# Designing a minibinder for a Blautia WXG100 family type VII secretion target

Target: MCDRQEIQYNFQQALTQADKLDDVADCLRRISENSMEESMKTLTSAWNGESAIVFLEKEDLLKNNIKDTAVNIRYIADTLRHLARNVYNAEMEALGNRKGREKISGDL

Starting binder: SPAIRRAKRAIRELIEIVDELMEVSAELEEMVEEMERLAEALRGNASDRERVEELRRILEEYIEQNADFRDLREDLEAKLRELEEEERR

Here is the predicted structure of the unmutated complex.
Amino acid sequence: MCDRQEIQYNFQQALTQADKLDDVADCLRRISENSMEESMKTLTSAWNGESAIVFLEKEDLLKNNIKDTAVNIRYIADTLRHLARNVYNAEMEALGNRKGREKISGDL
Amino acid sequence: SPAIRRAKRAIRELIEIVDELMEVSAELEEMVEEMERLAEALRGNASDRERVEELRRILEEYIEQNADFRDLREDLEAKLRELEEEERR
């Protein structure tokens, strides 16, 4: 039972959310591919010993998990866009059918 | 020593990165709330609503990593203190 303005608002809000998710995915990719990689390289060159090795292995696992999260969040954003478009199209079609029936009824 | 100084700088940079990851988690918590609202507002069929809720749960899995980020931050600070003591010798 949504009017046209409500259908359009809900669709726009879903697209805005998807864009924000893409921004987060971009941020996580930059962190994992650039920032963490640079700092870990410096630490590897400056720090020796068994404790450094264990620590750097933990950091590498975290970096890869963050990369995977960025991919997942981008998938979420794209999926949300497709779902929002499908709902928008269905509701606009239903609205058009309802208004057509009302017009025919009122002419008589 | 120059090696210790470089290691300390790298550890401080990693602490800043962990802080940024926790800020991203806070932003994602707000987005989870908006996803719940969108699931209610996008009242298509039950399948569409369930799909949005599944996407929301994936985001919540990331947010659950905050305890791991906090633990990592503590480990990094402990390593920084170790290097500062070694430098004072």

Every structure here is computed, and every verdict on binding comes from a prediction about the interface rather than a measurement.

## R6I+L28Q+L55E

Problem: The starting binder is our template, the best design so far. Its Arg6 grazes target Thr42, Ser45 and Ala46, its Leu28 packs against target Val24 and Ile73, and its Leu55 against target Ile76 and Thr79. What's the likely effect of R6I+L28Q+L55E?

Solution: A large loss in predicted binding, so the template stays. No reliable pose emerges. Burying polar side chains where the leucines meet greasy surfaces is probably costly, though no substitution is isolated.

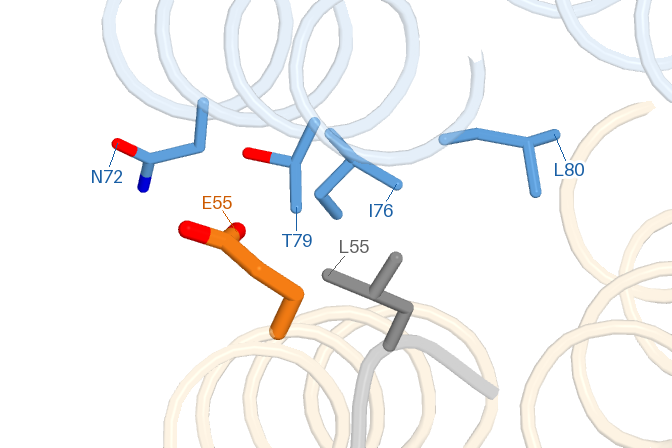
L55E near target Ile76, Thr79 and Leu80, with the old side chain gray, the new one orange and target residues blue. Only one of the repeated predictions is pictured each time, with dashes for its possible hydrogen bonds; the discussion ignores those that don't recur across predictions.

## A3S+A7K+L83F

Problem: Binder Ala3 and Ala7 brush target Ala46, Ala7 also brushes Leu43, and binder Leu83 has no steady partner. Is A3S+A7K+L83F worth synthesizing if our goal is tighter predicted binding?

Solution: Yes, likely worth it, and it becomes the template. Ser3 makes no lasting contact, but binder Lys7, Phe83 and Ile11 now meet target Trp47. Surrounding that large ring plausibly explains the shared gain.

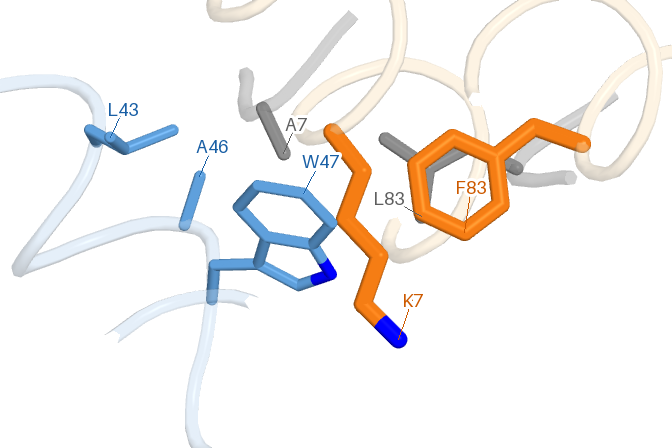
A7K and L83F beside target Leu43, Ala46 and Trp47.

## L14G

Problem: Binder Leu14, in helix 1, rests against target Glu59. Does L14G hurt predicted binding?

Solution: Yes, it is predicted to hurt badly, and we keep Leu14. Glycine only skims target Ser39, and some binder contacts with target Leu62 and Phe55 drop away. It probably leaves a gap and loosens the helix.

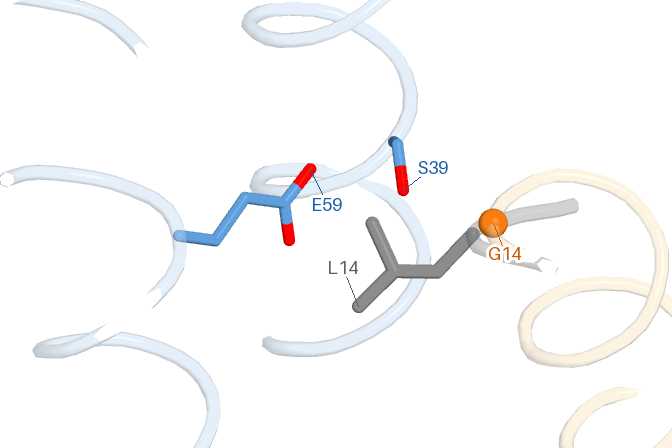
L14G with target Ser39 and Glu59.

## A10F

Problem: Binder Ala10 sits against target Thr42 and Leu43. What is A10F expected to do to binding?

Solution: It weakens predicted binding, so Ala10 stays. The ring touches target Thr42 and Ala46 but loses Leu43, and distant contacts with target Ile73 and Phe55 lapse. It seems too bulky for closely packed helices.

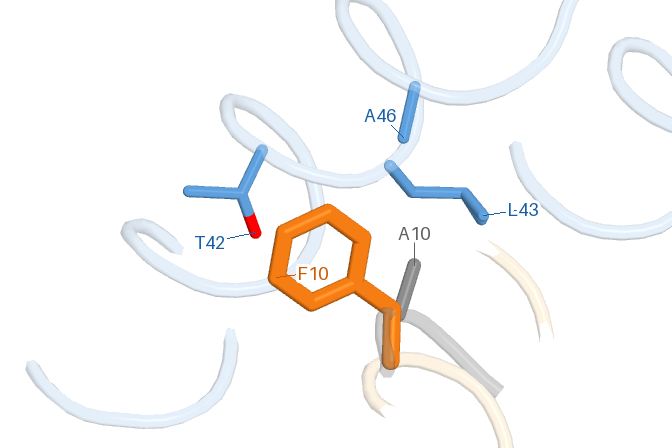
A10F with target Thr42, Leu43 and Ala46.

## A10S+L42F+K79R

Problem: Binder Ala10 meets target Thr42 and Leu43, the binder's loop residue Leu42 meets target Val87, and its Lys79 lies along target Trp47 and Phe55. Which way does A10S+L42F+K79R move modelled binding?

Solution: Downward: predicted binding deteriorates, and the template stands. Ser10 keeps its partners, Phe42 adds target Asn10, Ala14, Leu83 and Ala84, and Arg79 loses Phe55. Touching more need not mean fitting better, and the culprit is unclear.

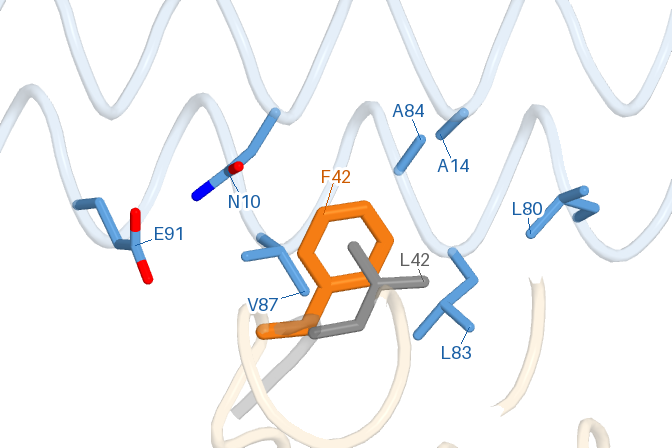
L42F among target Asn10, Ala14, Leu83, Ala84 and Val87.

## I11T+E20D+L59I

Problem: Binder Ile11 touches target Trp47, Glu20 forms a salt bridge to target Arg30 and touches Ile31, and Leu59 meets target Leu21 and Ile73. What's the likely effect of I11T+E20D+L59I?

Solution: A steep loss is predicted, so none is kept. The binder adopts a different pose: Thr11 still meets Trp47, Asp20 has no steady partner, and Ile59 meets target Gln17 and Leu21. Together, these modest changes may spoil the packing that positions the helices.

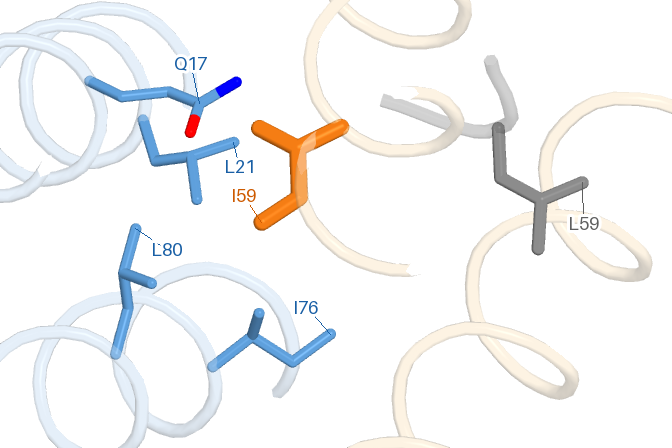
L59I near target Gln17, Leu21 and Ile76, with the old binder laid onto the new pose.

## I17F

Problem: Binder Ile17 nestles against target Ser35 and Met36. Is I17F worth making for tighter predicted binding?

Solution: No, it is expected to bind much worse, and Ile17 remains. The ring adds target Ile31, but binder Ile11 parts from target Trp47, and contacts with target Leu62 and Ile66 are lost. The extra bulk may displace helix 1.

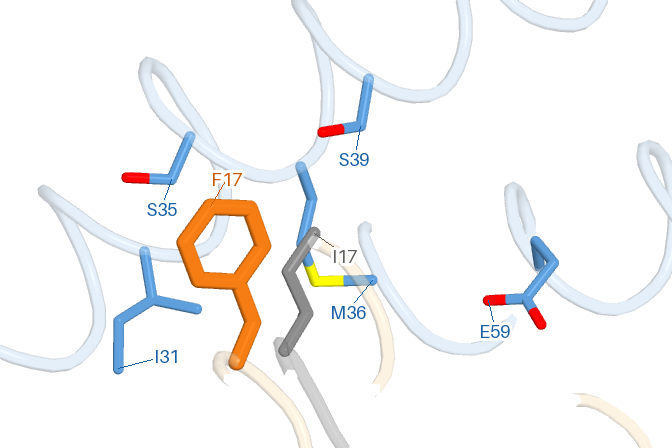
I17F with target Ile31, Ser35 and Met36.

## E27R+V52I+L72Y

Problem: Binder Glu27 grazes target Val24, Val52 grazes target Leu83, and Leu72, in helix 3, packs against target Phe55. Does E27R+V52I+L72Y hurt modelled binding?

Solution: No, it is predicted to help, giving a new template. Arg27 stays peripheral, while Ile52 settles against Leu83. Tyr72 covers target Phe55, Lys58 and Leu62 and hydrogen-bonds to the Phe55 backbone. Fuller packing at both sites may contribute.

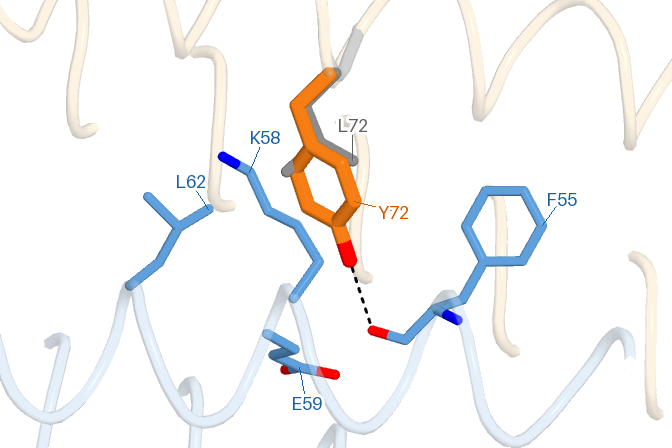
L72Y with target Phe55, Lys58, Glu59 and Leu62.

## R27D

Problem: Binder Arg27 lightly touches target Lys20, Asp23 and Val24. What does R27D do to computed binding?

Solution: Nothing notable; predicted binding holds steady, and Arg27 stays. Asp27 has no regular partner. Tolerating a charge reversal suggests this position contributes little, pointing to Ile52, Tyr72 or both for the previous gain.

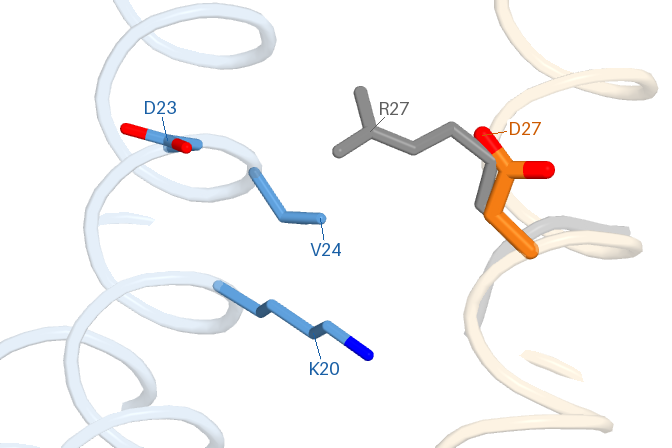
R27D near target Lys20, Asp23 and Val24.

## E20D+E34F+R51A

Problem: Binder Glu20 pairs with target Arg30 and touches Ile31, Glu34 lies against target Gln17, and Arg51 skims target Thr79. Which way is E20D+E34F+R51A expected to move binding?

Solution: Neither way in the prediction, so the template stays. Asp20 loses the salt bridge, Phe34 adds target Ala14 and Leu80, and Ala51 grazes target Leu83. The bridge may be dispensable, or new packing may offset its loss.

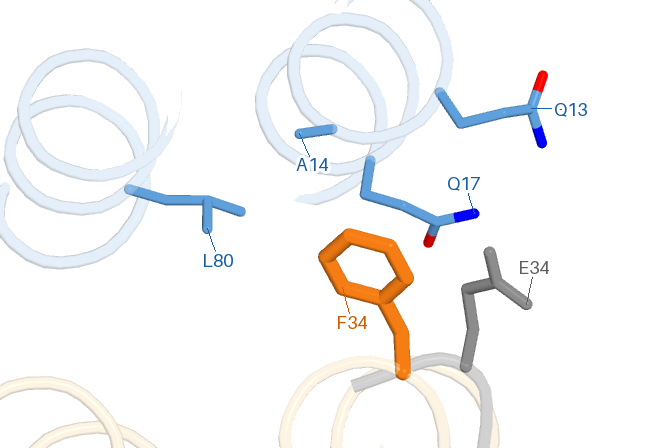
E34F with target Ala14, Gln17 and Leu80.

## A10V+L21E+K79R

Problem: Binder Ala10 contacts target Thr42 and Leu43, Leu21 contacts target Ile31 and Ile66, and Lys79 contacts target Trp47 and Phe55. What's the likely effect of A10V+L21E+K79R?

Solution: No real change is predicted, and nothing carries forward. Val10 retains Leu43, Glu21 retains Ile66, and Arg79 retains both rings. The contacts do not explain why a charge is tolerated beside a greasy isoleucine.

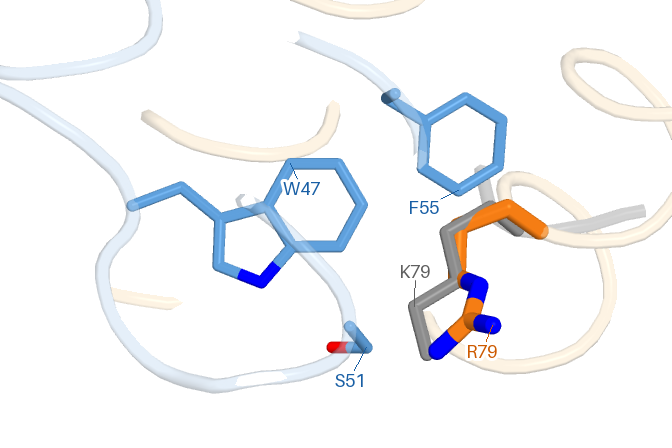
K79R with target Trp47, Ser51 and Phe55.

## L38D

Problem: Binder Leu38, late in helix 1, packs against target Ala14 and Leu80. Is L38D worth synthesizing if we want tighter predicted binding?

Solution: Probably not; predicted binding looks unchanged, and Leu38 stays. Asp38 only brushes target Gln17, but binder Glu34 gains a salt bridge to target Lys20, which may compensate.

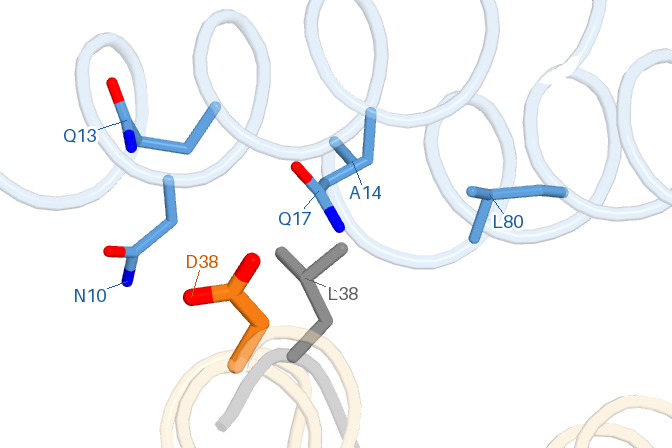
L38D with target Ala14, Gln17 and Leu80.

## L14E

Problem: Binder Leu14 leans on target Glu59. Is L14E expected to hurt binding?

Solution: No, modelled binding is essentially unchanged, and the template stands. Glu14 still packs against Glu59, and a hydrogen bond to target Ser39 may offset their like charges. Binder Tyr72 loses its hydrogen bond without evident cost. Given the glycine result, position 14 seems to need a helix-friendly side chain, hydrophobic or not.

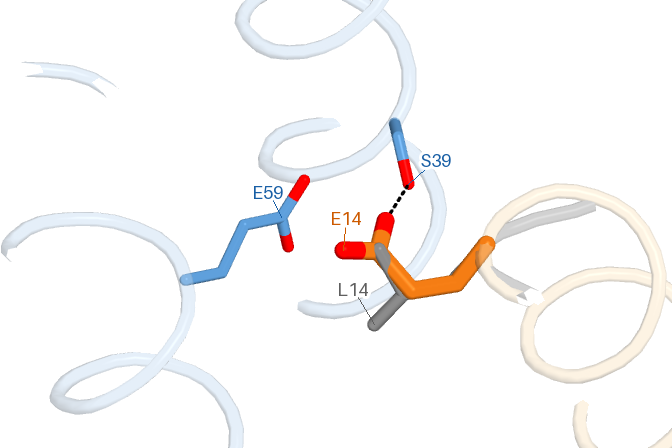
L14E with target Ser39 and Glu59.

## K7A+E16G+Y72L

Problem: Binder Lys7 covers target Ala46 and Trp47, Glu16 has no steady partner, and Tyr72 spans target Phe55, Lys58 and Leu62. What does K7A+E16G+Y72L do to modelled binding?

Solution: It sharply weakens predicted binding, and we discard it. Ala7 loses Trp47, Gly16 remains unengaged, and Leu72 packs only against target Glu59. Uncovering both aromatic sites is a plausible cause, though glycine may also destabilize the helix.

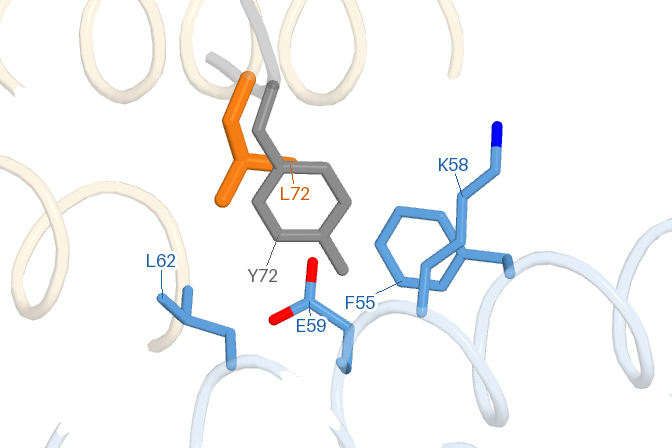
Y72L with target Phe55, Lys58, Glu59 and Leu62.

## L42F+Y72H+F83Y

Problem: Binder Leu42 touches target Val87, Tyr72 lies across target Phe55, Lys58 and Leu62, and Phe83 meets target Trp47. Which way does L42F+Y72H+F83Y move computed binding?

Solution: Downward in the prediction, so the template holds. Phe42 adds target Asn10 and Ala84. His72 hydrogen-bonds to target Glu59 but leaves Phe55 and Leu62, while Tyr83 scarcely reaches Trp47. More polar rings may suit these hydrophobic patches less, although Phe42 could share the blame.

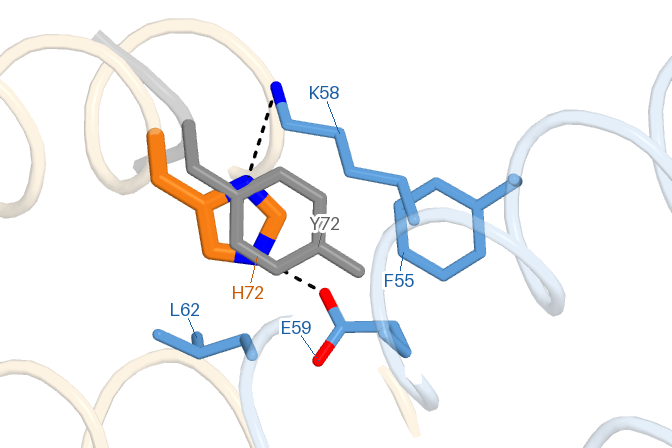
Y72H with target Phe55, Lys58, Glu59 and Leu62.

## K7L+L42I+F69V

Problem: Binder Lys7 meets target Ala46 and Trp47, Leu42 meets target Val87, and Phe69 bridges target Leu62 and Ile66. What's the likely effect of K7L+L42I+F69V?

Solution: A large predicted loss, leaving the template in place. Leu7 keeps only Trp47, Ile42 keeps Val87, and Val69 keeps only Leu62. Shorter side chains at 7 and 69 may leave gaps, but their effects cannot be separated.

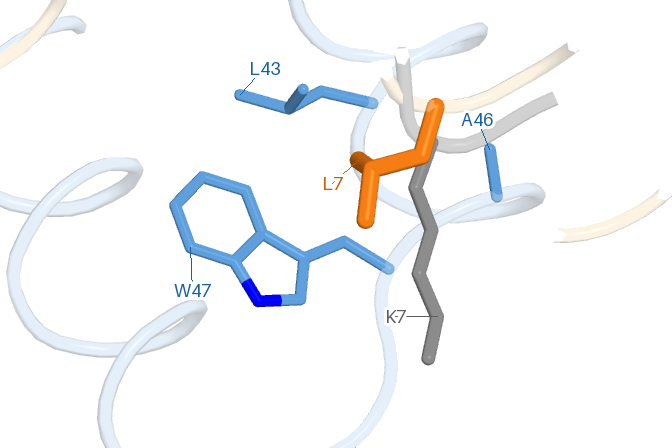
K7L with target Leu43, Ala46 and Trp47.

## Y62I

Problem: Binder Tyr62, in helix 2, packs against target Ile66 and Thr69. Is Y62I worth making for tighter predicted binding?

Solution: Yes, likely worth it, and it becomes the template. Ile62 keeps only Thr69, so the contacts do not explain the gain. Perhaps a compact side chain lets the helices seat more comfortably.

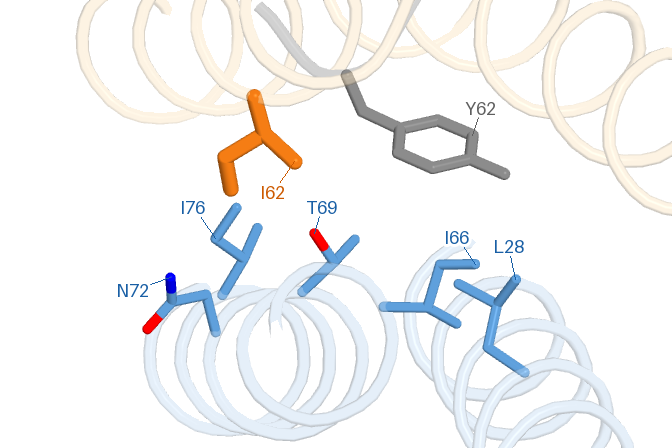
Y62I with target Leu28, Ile66 and Thr69.

## V24I

Problem: Binder Val24 packs against target Leu28. Does V24I hurt modelled binding?

Solution: No, predicted binding is essentially unchanged, and Val24 stays. Isoleucine meets the same leucine, and its extra carbon apparently adds little.

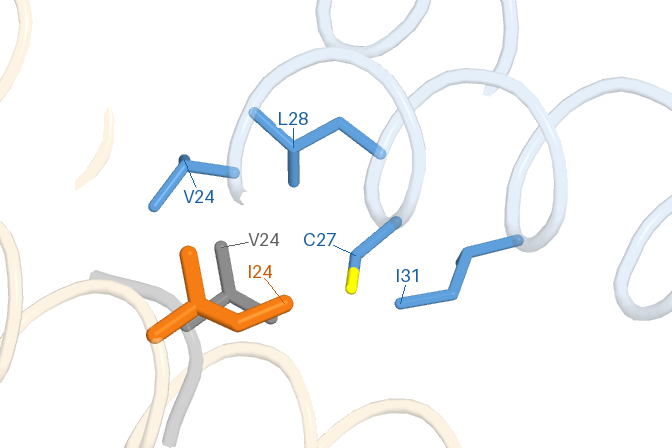
V24I with target Cys27, Leu28 and Ile31.

## What this target wants

The best design carries A3S+A7K+E27R+V52I+Y62I+L72Y+L83F and is predicted to bind far better than the start, with a confidently modelled interface.

Final binder: SPSIRRKKRAIRELIEIVDELMEVSARLEEMVEEMERLAEALRGNASDRERIEELRRILEEIIEQNADFRDYREDLEAKLREFEEEERR

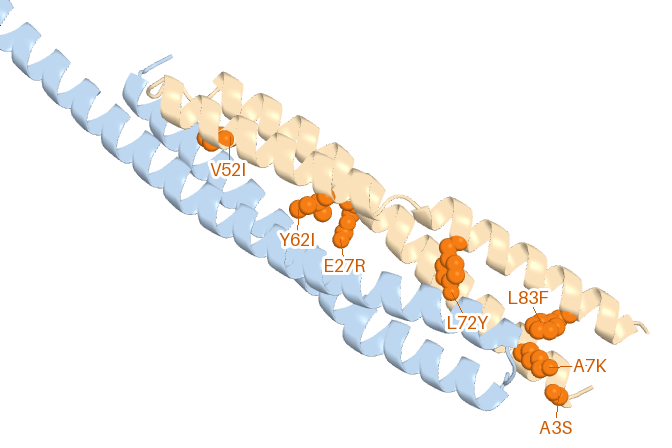
The final complex, target pale blue and binder pale orange, with side chains that differ from the start as orange spheres.

The predictions favor covering the target's aromatic rings. Binder Lys7, Ile11, Lys79 and Phe83 surround target Trp47, while Tyr72 and Leu76 join Lys79 at target Phe55. Long aliphatic stems and well-fitted rings seem to suit this end, although the evidence comes from combined substitutions.

Along the target's helices, they favor hydrophobic packing: binder Leu28 against target Val24 and Ile73, Leu55 and Leu59 against target Ile76, Ile52 against target Leu83, and Phe69 against target Leu62. Fit appears to matter more than size, with a small residue favored at binder position 10 and isoleucine over the aromatic alternatives tried at 17 and 62. Binder positions 14, 27 and 38 each tolerate an acid.

The predictions argue against glycine at binder position 14, phenylalanine at 10 or 17, and combinations that make 28 and 55 polar or strip the packing from target Trp47 and Phe55.